The binder covers a largely hydrophobic surface formed by the N-terminal helices and nearby loops of phosphatidylserine decarboxylase proenzyme from Burkholderiales. It is a 92-residue minibinder with three helices.

Target sequence: MSLFLQKIAPRQTLTQCAGVLAASRQAWIAQPFIRWFINRYGVDMSQALHPDPADYACFNDFFTRALQPGVRPLAHADWISPVDGAVSQLGRIQQGQIVQAKGRSYTAAQLLADEQRASAYADGFFATLYLSPRDYHRIHMPCDAQLVRMSHVPGDLYSVNQATAAGIDRLFARNERLVCWFEGPHGPFVMVLVGATIVGSIATSWHGVVTPPRTGAIRHWVYGQTGSDRVSLHKGEEMGRFLLGSTVIMLMPPEAGVHWNTQWQPGSAIQMGQEMARSILA

Starting binder sequence: QFVSSSELSDDQLILAFFAADMAEETGDDDSDDFDESKPLPGIFLALRKYAKAHFRLERSRESGSDDADADLARLQRKHRTLRRALDIFNAQ

Predicted structure:
Amino acid sequence: MSLFLQKIAPRQTLTQCAGVLAASRQAWIAQPFIRWFINRYGVDMSQALHPDPADYACFNDFFTRALQPGVRPLAHADWISPVDGAVSQLGRIQQGQIVQAKGRSYTAAQLLADEQRASAYADGFFATLYLSPRDYHRIHMPCDAQLVRMSHVPGDLYSVNQATAAGIDRLFARNERLVCWFEGPHGPFVMVLVGATIVGSIATSWHGVVTPPRTGAIRHWVYGQTGSDRVSLHKGEEMGRFLLGSTVIMLMPPEAGVHWNTQWQPGSAIQMGQEMARSILA
Amino acid sequence: QFVSSSELSDDQLILAFFAADMAEETGDDDSDDFDESKPLPGIFLALRKYAKAHFRLERSRESGSDDADADLARLQRKHRTLRRALDIFNAQ
């Protein structure tokens, strides 16, 4: 077996096994796992719709827990934060290059797995947002939008954190990911849901679980502008969920005229619904 | 140097759970045996043994021990057993 295959095989096995255990409704598996996780990561259950760990039938239900109504008010901004977590990087896409970490970059074309469609973002804007294990893991719409296309891009399942972003070339463009293409009031934009080690399940509100299955080829869905295939979502509406160790990447074209919240810098803590950016047209 | 907990998901922390946080088993940690008629408990057992082998190798490498090659071989064997338990589960 090649060194590369040996390098990736344990992670896929670990992810599949952890997924089986995380989905288990056997209380002797689920309850110790949930309670250990809460204690180990310092998860604050006080804002959860169901704050008692005993109310969760499996680890996955706990990990994708709902919050109490009203605890994430939506800012009056053109773009709100789609997630709880922290800012990894944000700024301009420069000649198609996106900063991953100091000294490391990758291209929008690599991330989107679509060189032609990526060209619209070559001089645009990006934000890379981490969701840590302790955070709330549902993903919400940053603005009103209509879904145009979704692509499932097969890939690796490296851990996603600041250390791996600093140490693994093109991490977000190599990991399994879901690319969601939208049209909104400020023009087109993309949300990329990047998977990670242990939990490779990505779900959307319109499709359900997209991965698994993993077929090794890119899969595409195209959505109509009208009729029963139309998918429209409002600002702040849940659009997706991760299981463990995830990242959301926003891309906007230069025409969006994005001005980031001045409090947002690498390392800044963020909550869903807070002001992320405004669109200011010249 | 240390990354804050708000930025991490780490397979090593999940492995630490399986290696340490459950009650001690009475079985031989080096054994690859599990009850193939009960693949879910089999996955759980195999994952614990894998996790223990992972941290044993890590300690051997950190200390510069001559045992590191043997510990790597043990880890690779535990991975194969875990893969087998998973394959049996998926075949149900």

All structures and outcomes are computed rather than measured, with each effect drawn from a comparison of predicted interfaces. Each trial edits the baseline, meaning the best design so far, and is judged against it. Residues belong to the binder unless marked as the target's.

The variant with S9T and L40A shows a large loss in predicted affinity. In the baseline, L40 on helix 2 rests against target I29, while the loop residue S9 makes no lasting contact. The variant cannot be placed reliably on the target. Alanine probably leaves too little side chain to cover I29, though the two edits are not tested separately.

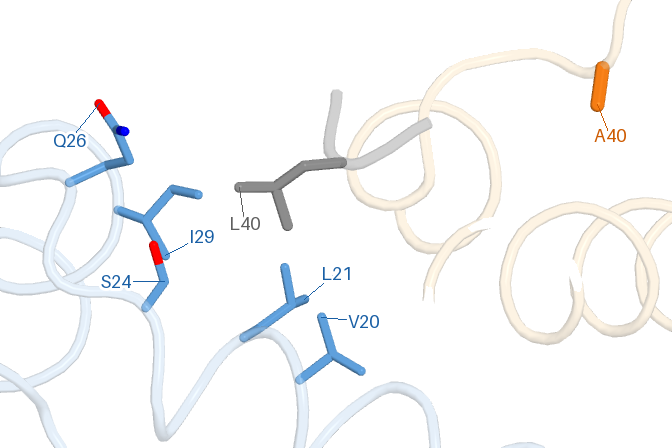
L40A laid onto the baseline pose near target V20, L21, Q26 and I29, with the old side chain gray, the new one orange and target residues blue. Only one of the repeated predictions is pictured each time, with dashes for its possible hydrogen bonds; the text counts only contacts that most of the models share.

With L40K and L47K, the modelled complex seems far more loosely bound. Both leucines sit on helix 2, where L40 meets target I29 and L47 grazes target L14 and L21. No dependable binding arrangement emerges with the lysines, plausibly because burying charge against these nonpolar residues is costly.

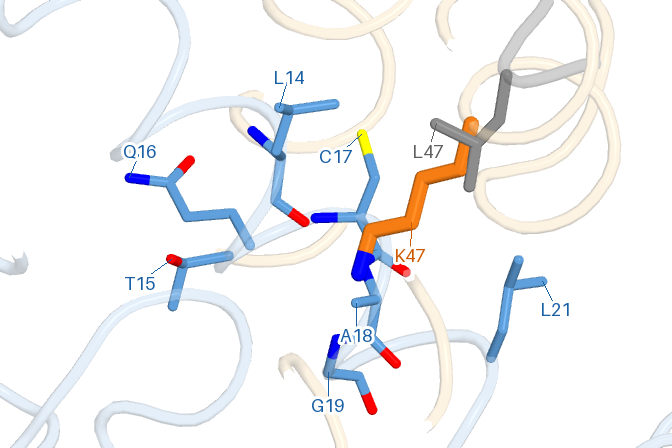
L47K laid onto the baseline pose, near target L14, C17, A18 and L21.

R83Y with L86K gives a much worse binder in prediction. On helix 3, R83 hydrogen-bonds to target Q16, and L86 lies against target Q16 and C17. The variant's placement is too uncertain to read new contacts from. Losing arginine's hydrogen bond, putting a charge beside C17, or both could be responsible.

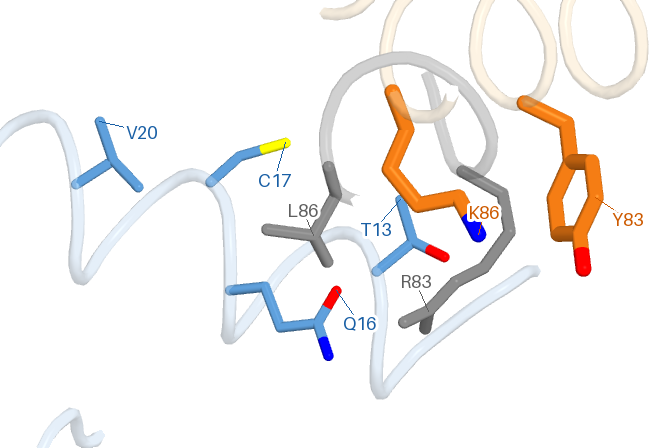
R83Y and L86K with target T13, Q16, C17 and V20.

The pairing of E7N and L86N is worth a look, because it is predicted to impair binding severely. The loop residue E7 has no consistent partner in the baseline, so suspicion falls on L86 and its packing against target Q16 and C17. Again the binder finds no convincing position. Both the lysine and asparagine results fit a need for a nonpolar side chain here, although neither edit is made alone.

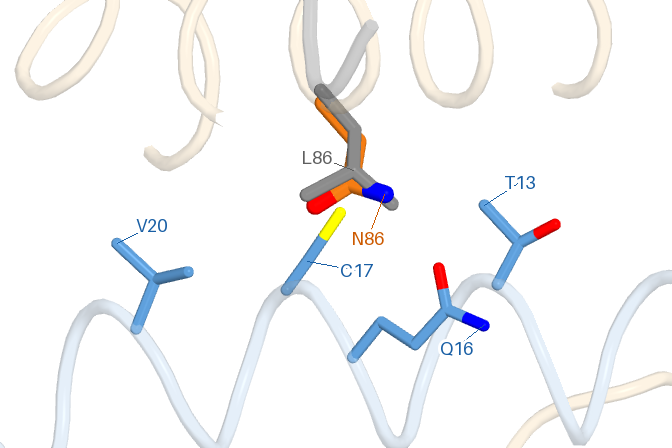
L86N laid onto the baseline pose, beside target T13, Q16, C17 and V20.

Checked in silico, L15A with I43L looks like an upgrade. On helix 1, L15 only brushes target L14, whereas A15 sits against target A18. On helix 2, position 43 trades target C17 and L21 for V20. The binder shifts, bringing L13 onto target L14, I14 onto target Y41 and L40 onto target W28. A small alanine may let the helices approach more closely, but leucine's different branching could matter too. Both edits enter the baseline.

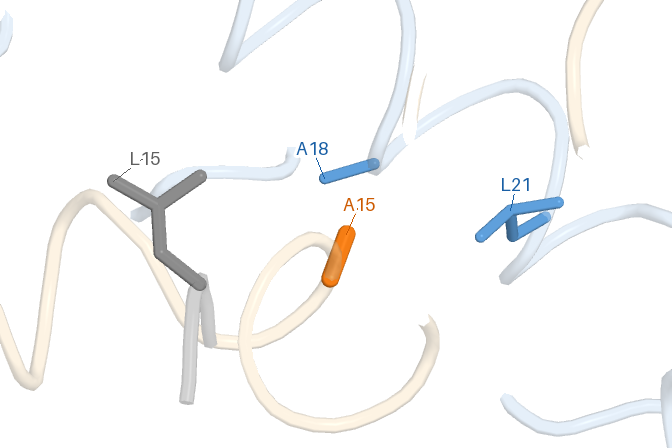
L15A near target A18 and L21, with the old binder laid onto the new pose.

Variant F2V shows essentially no change in computed affinity. Neither side chain at this loop position holds a steady contact with the target. L40 loses its contact with target W28 at no evident cost, and the baseline keeps F2.

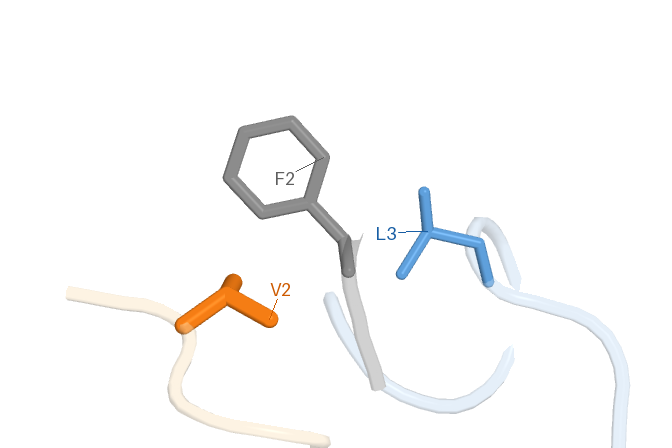
F2V near target L3, with the old binder laid onto the new pose.

With L43F, the predicted complex seems much more weakly held. L43 fits against target V20 in the baseline, but the phenylalanine variant has no trustworthy placement. This edit stands alone, so the loss belongs to position 43. Since isoleucine and leucine are both accommodated, the likely problem is the bulk and rigid shape of the ring.

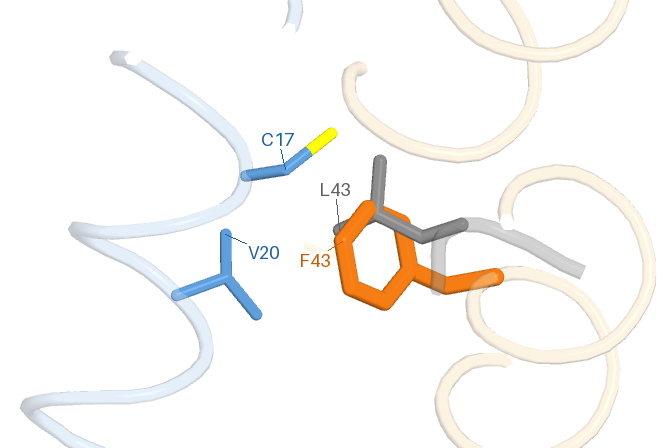
L43F with target C17 and V20.

S5N plus L40Y makes a far worse predicted binder. S5 is a loop residue with no stable contact, while L40 nestles against target W28 and I29. The variant settles into no reliable arrangement, perhaps because tyrosine is too large or too polar for that spot. Alanine, lysine and tyrosine at position 40 all accompany large losses, which suggests a preference for leucine even though each comes with a second edit.

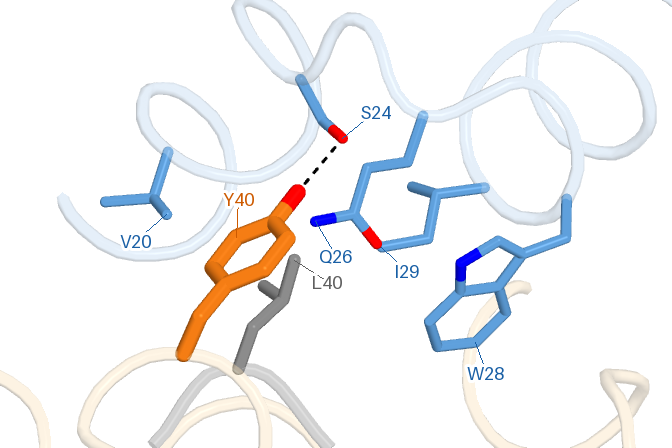
L40Y among target V20, S24, Q26, W28 and I29.

L13F with F17E deserves a look, because it is expected to improve binding. On helix 1, F13 keeps leucine's contact with target L14 and also reaches target A9. E17 lies against target W36, as F17 does, and adds a salt bridge to target R40. Elsewhere, L40 picks up target Q26. Glutamate seems suited to this site because its methylene groups can rest on the tryptophan while its charged tip meets the arginine. Either edit could supply the gain, and both are carried forward.

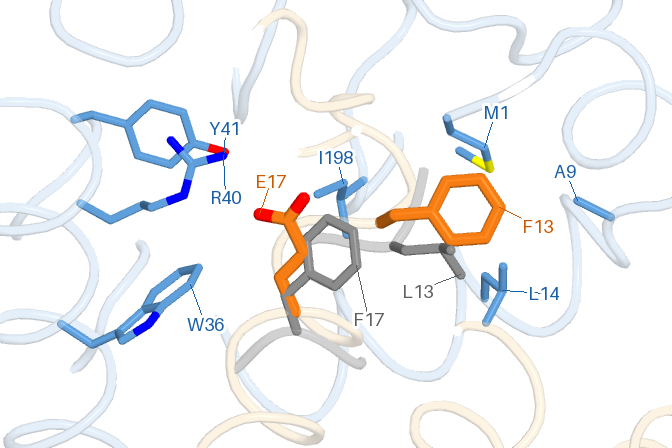
L13F and F17E with target A9, L14, W36 and R40.

Assessed computationally, D11W with F18V looks like a major downgrade. On helix 1, D11 touches target G245, while W11 spreads across target A18, F33, I198 and L244. F18 lies against target P32, F33 and W36, but V18 reaches only target I29. The binder moves, and although Q12 gains target L14, L40 loses target Q26, and both L40 and P41 leave target W28. The tryptophan may wedge the binder out of position, or valine may be a poor substitute for the aromatic packing. New hydrophobic contacts at one site do not guarantee a better interface overall.

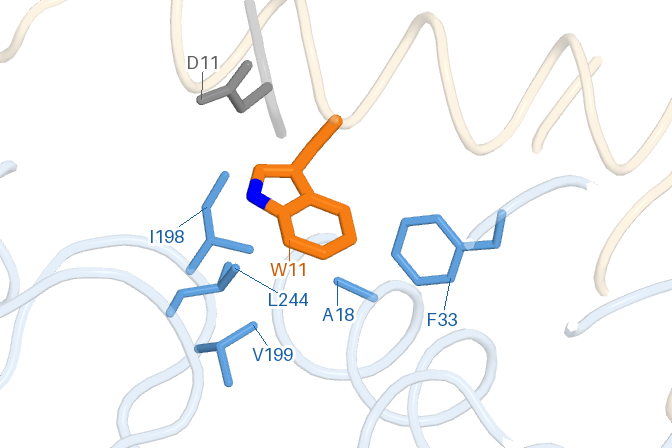
D11W near target A18, F33, I198 and L244, with the old binder laid onto the new pose.

The variant carrying E17F and F89I shows a steep drop in modelled affinity. F17 still touches target W36 but cannot form the salt bridge to target R40. On helix 3, F89 presses on target V20, which I89 hardly reaches. As the binder shifts, F13 leaves target L14, L40 leaves target W28, and D21 loses its hydrogen bond to that tryptophan. The result is consistent with a useful role for E17, though the smaller side chain at 89 could also explain it.

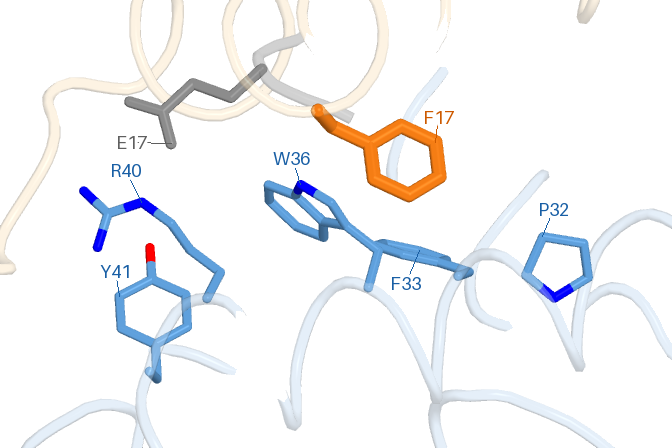
E17F with target P32, F33, W36, R40 and Y41.

With R61L, the computed complex seems about as tightly bound as before. R61 on helix 2 contacts target F4, and leucine keeps that contact while adding target L5. Meanwhile, H79 loses both its hydrogen bond and its packing with target T13. These changes may offset each other, or each may matter little. The baseline keeps R61.

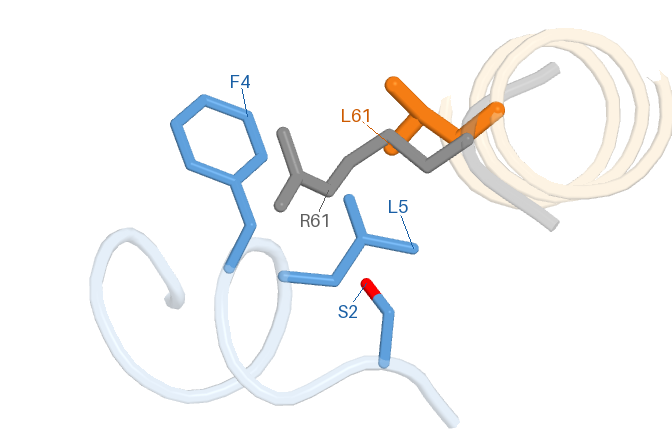
R61L with target S2, F4 and L5.

A16L yields a better predicted binder. A16 on helix 1 has no regular contact, whereas leucine reaches target L14. The binder repositions so that F13 gives up target L14, while Q1 gains target Q6 and V3 gains target K7 and P10. The gain belongs to this single edit, probably through better coverage of a hydrophobic side chain, the new N-terminal contacts, or both. L16 joins the baseline.

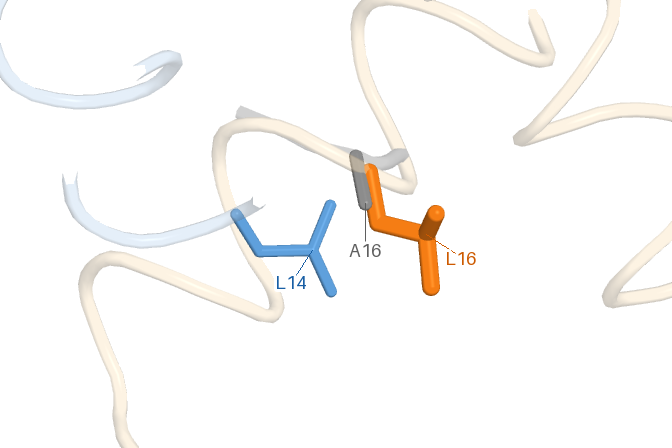
A16L with target L14.

M22L with H79I merits a look, because it sharply impairs predicted binding. M22 on helix 1 only skims target W36 in this baseline. H79 on helix 3 sits against target A9, P10 and T13 and hydrogen-bonds to T13. The variant cannot be positioned with confidence. Isoleucine's branched shape may fit poorly there, but the missing hydrogen bond is a doubtful explanation by itself, since R61L loses it without penalty. An effect of M22L cannot be excluded.

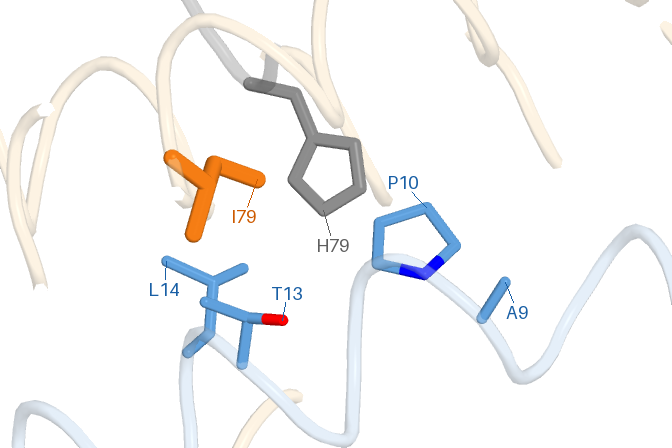
H79I with target A9, P10, T13 and L14.

The best design overall is the A16L baseline, which carries L13F, L15A, A16L, F17E and I43L. It is predicted to bind far better than the start, and its interface is modelled with confidence.

Final binder sequence: QFVSSSELSDDQFIALEFAADMAEETGDDDSDDFDESKPLPGLFLALRKYAKAHFRLERSRESGSDDADADLARLQRKHRTLRRALDIFNAQ

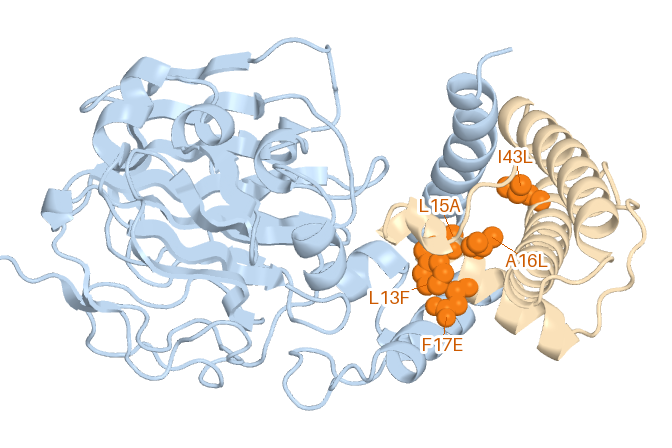
The whole final complex, with the target pale blue, the binder pale orange and the side chains that differ from the start as orange spheres.

The predictions favor a binder that covers the target's helices with nonpolar side chains of well-matched size. On helix 1, that means leucine at 16 against target L14, the one gain traced to a single edit. The favored design also has a small residue at 15 facing target A18, phenylalanine at 13, and I14 and F18 against the aromatic patch around target F33 and W36. Helix 2 does best with medium aliphatic residues: L40 at target W28 and I29, L43 at target V20, and L47 at target C17 and L21. Helix 3 contributes H79 near target P10 and T13, L86 at target Q16, and F89 at target V20.

Polar groups appear welcome where they have partners, as E17 does in target R40, D21 in target W36 and R83 in target Q16. The predictions argue directly against phenylalanine at 43. On the less certain evidence of paired edits, they also discourage charge at 40 or 47, alanine or tyrosine at 40, polar residues at 86, smaller side chains at 18 or 89, tryptophan at 11, isoleucine at 79 and tyrosine at 83.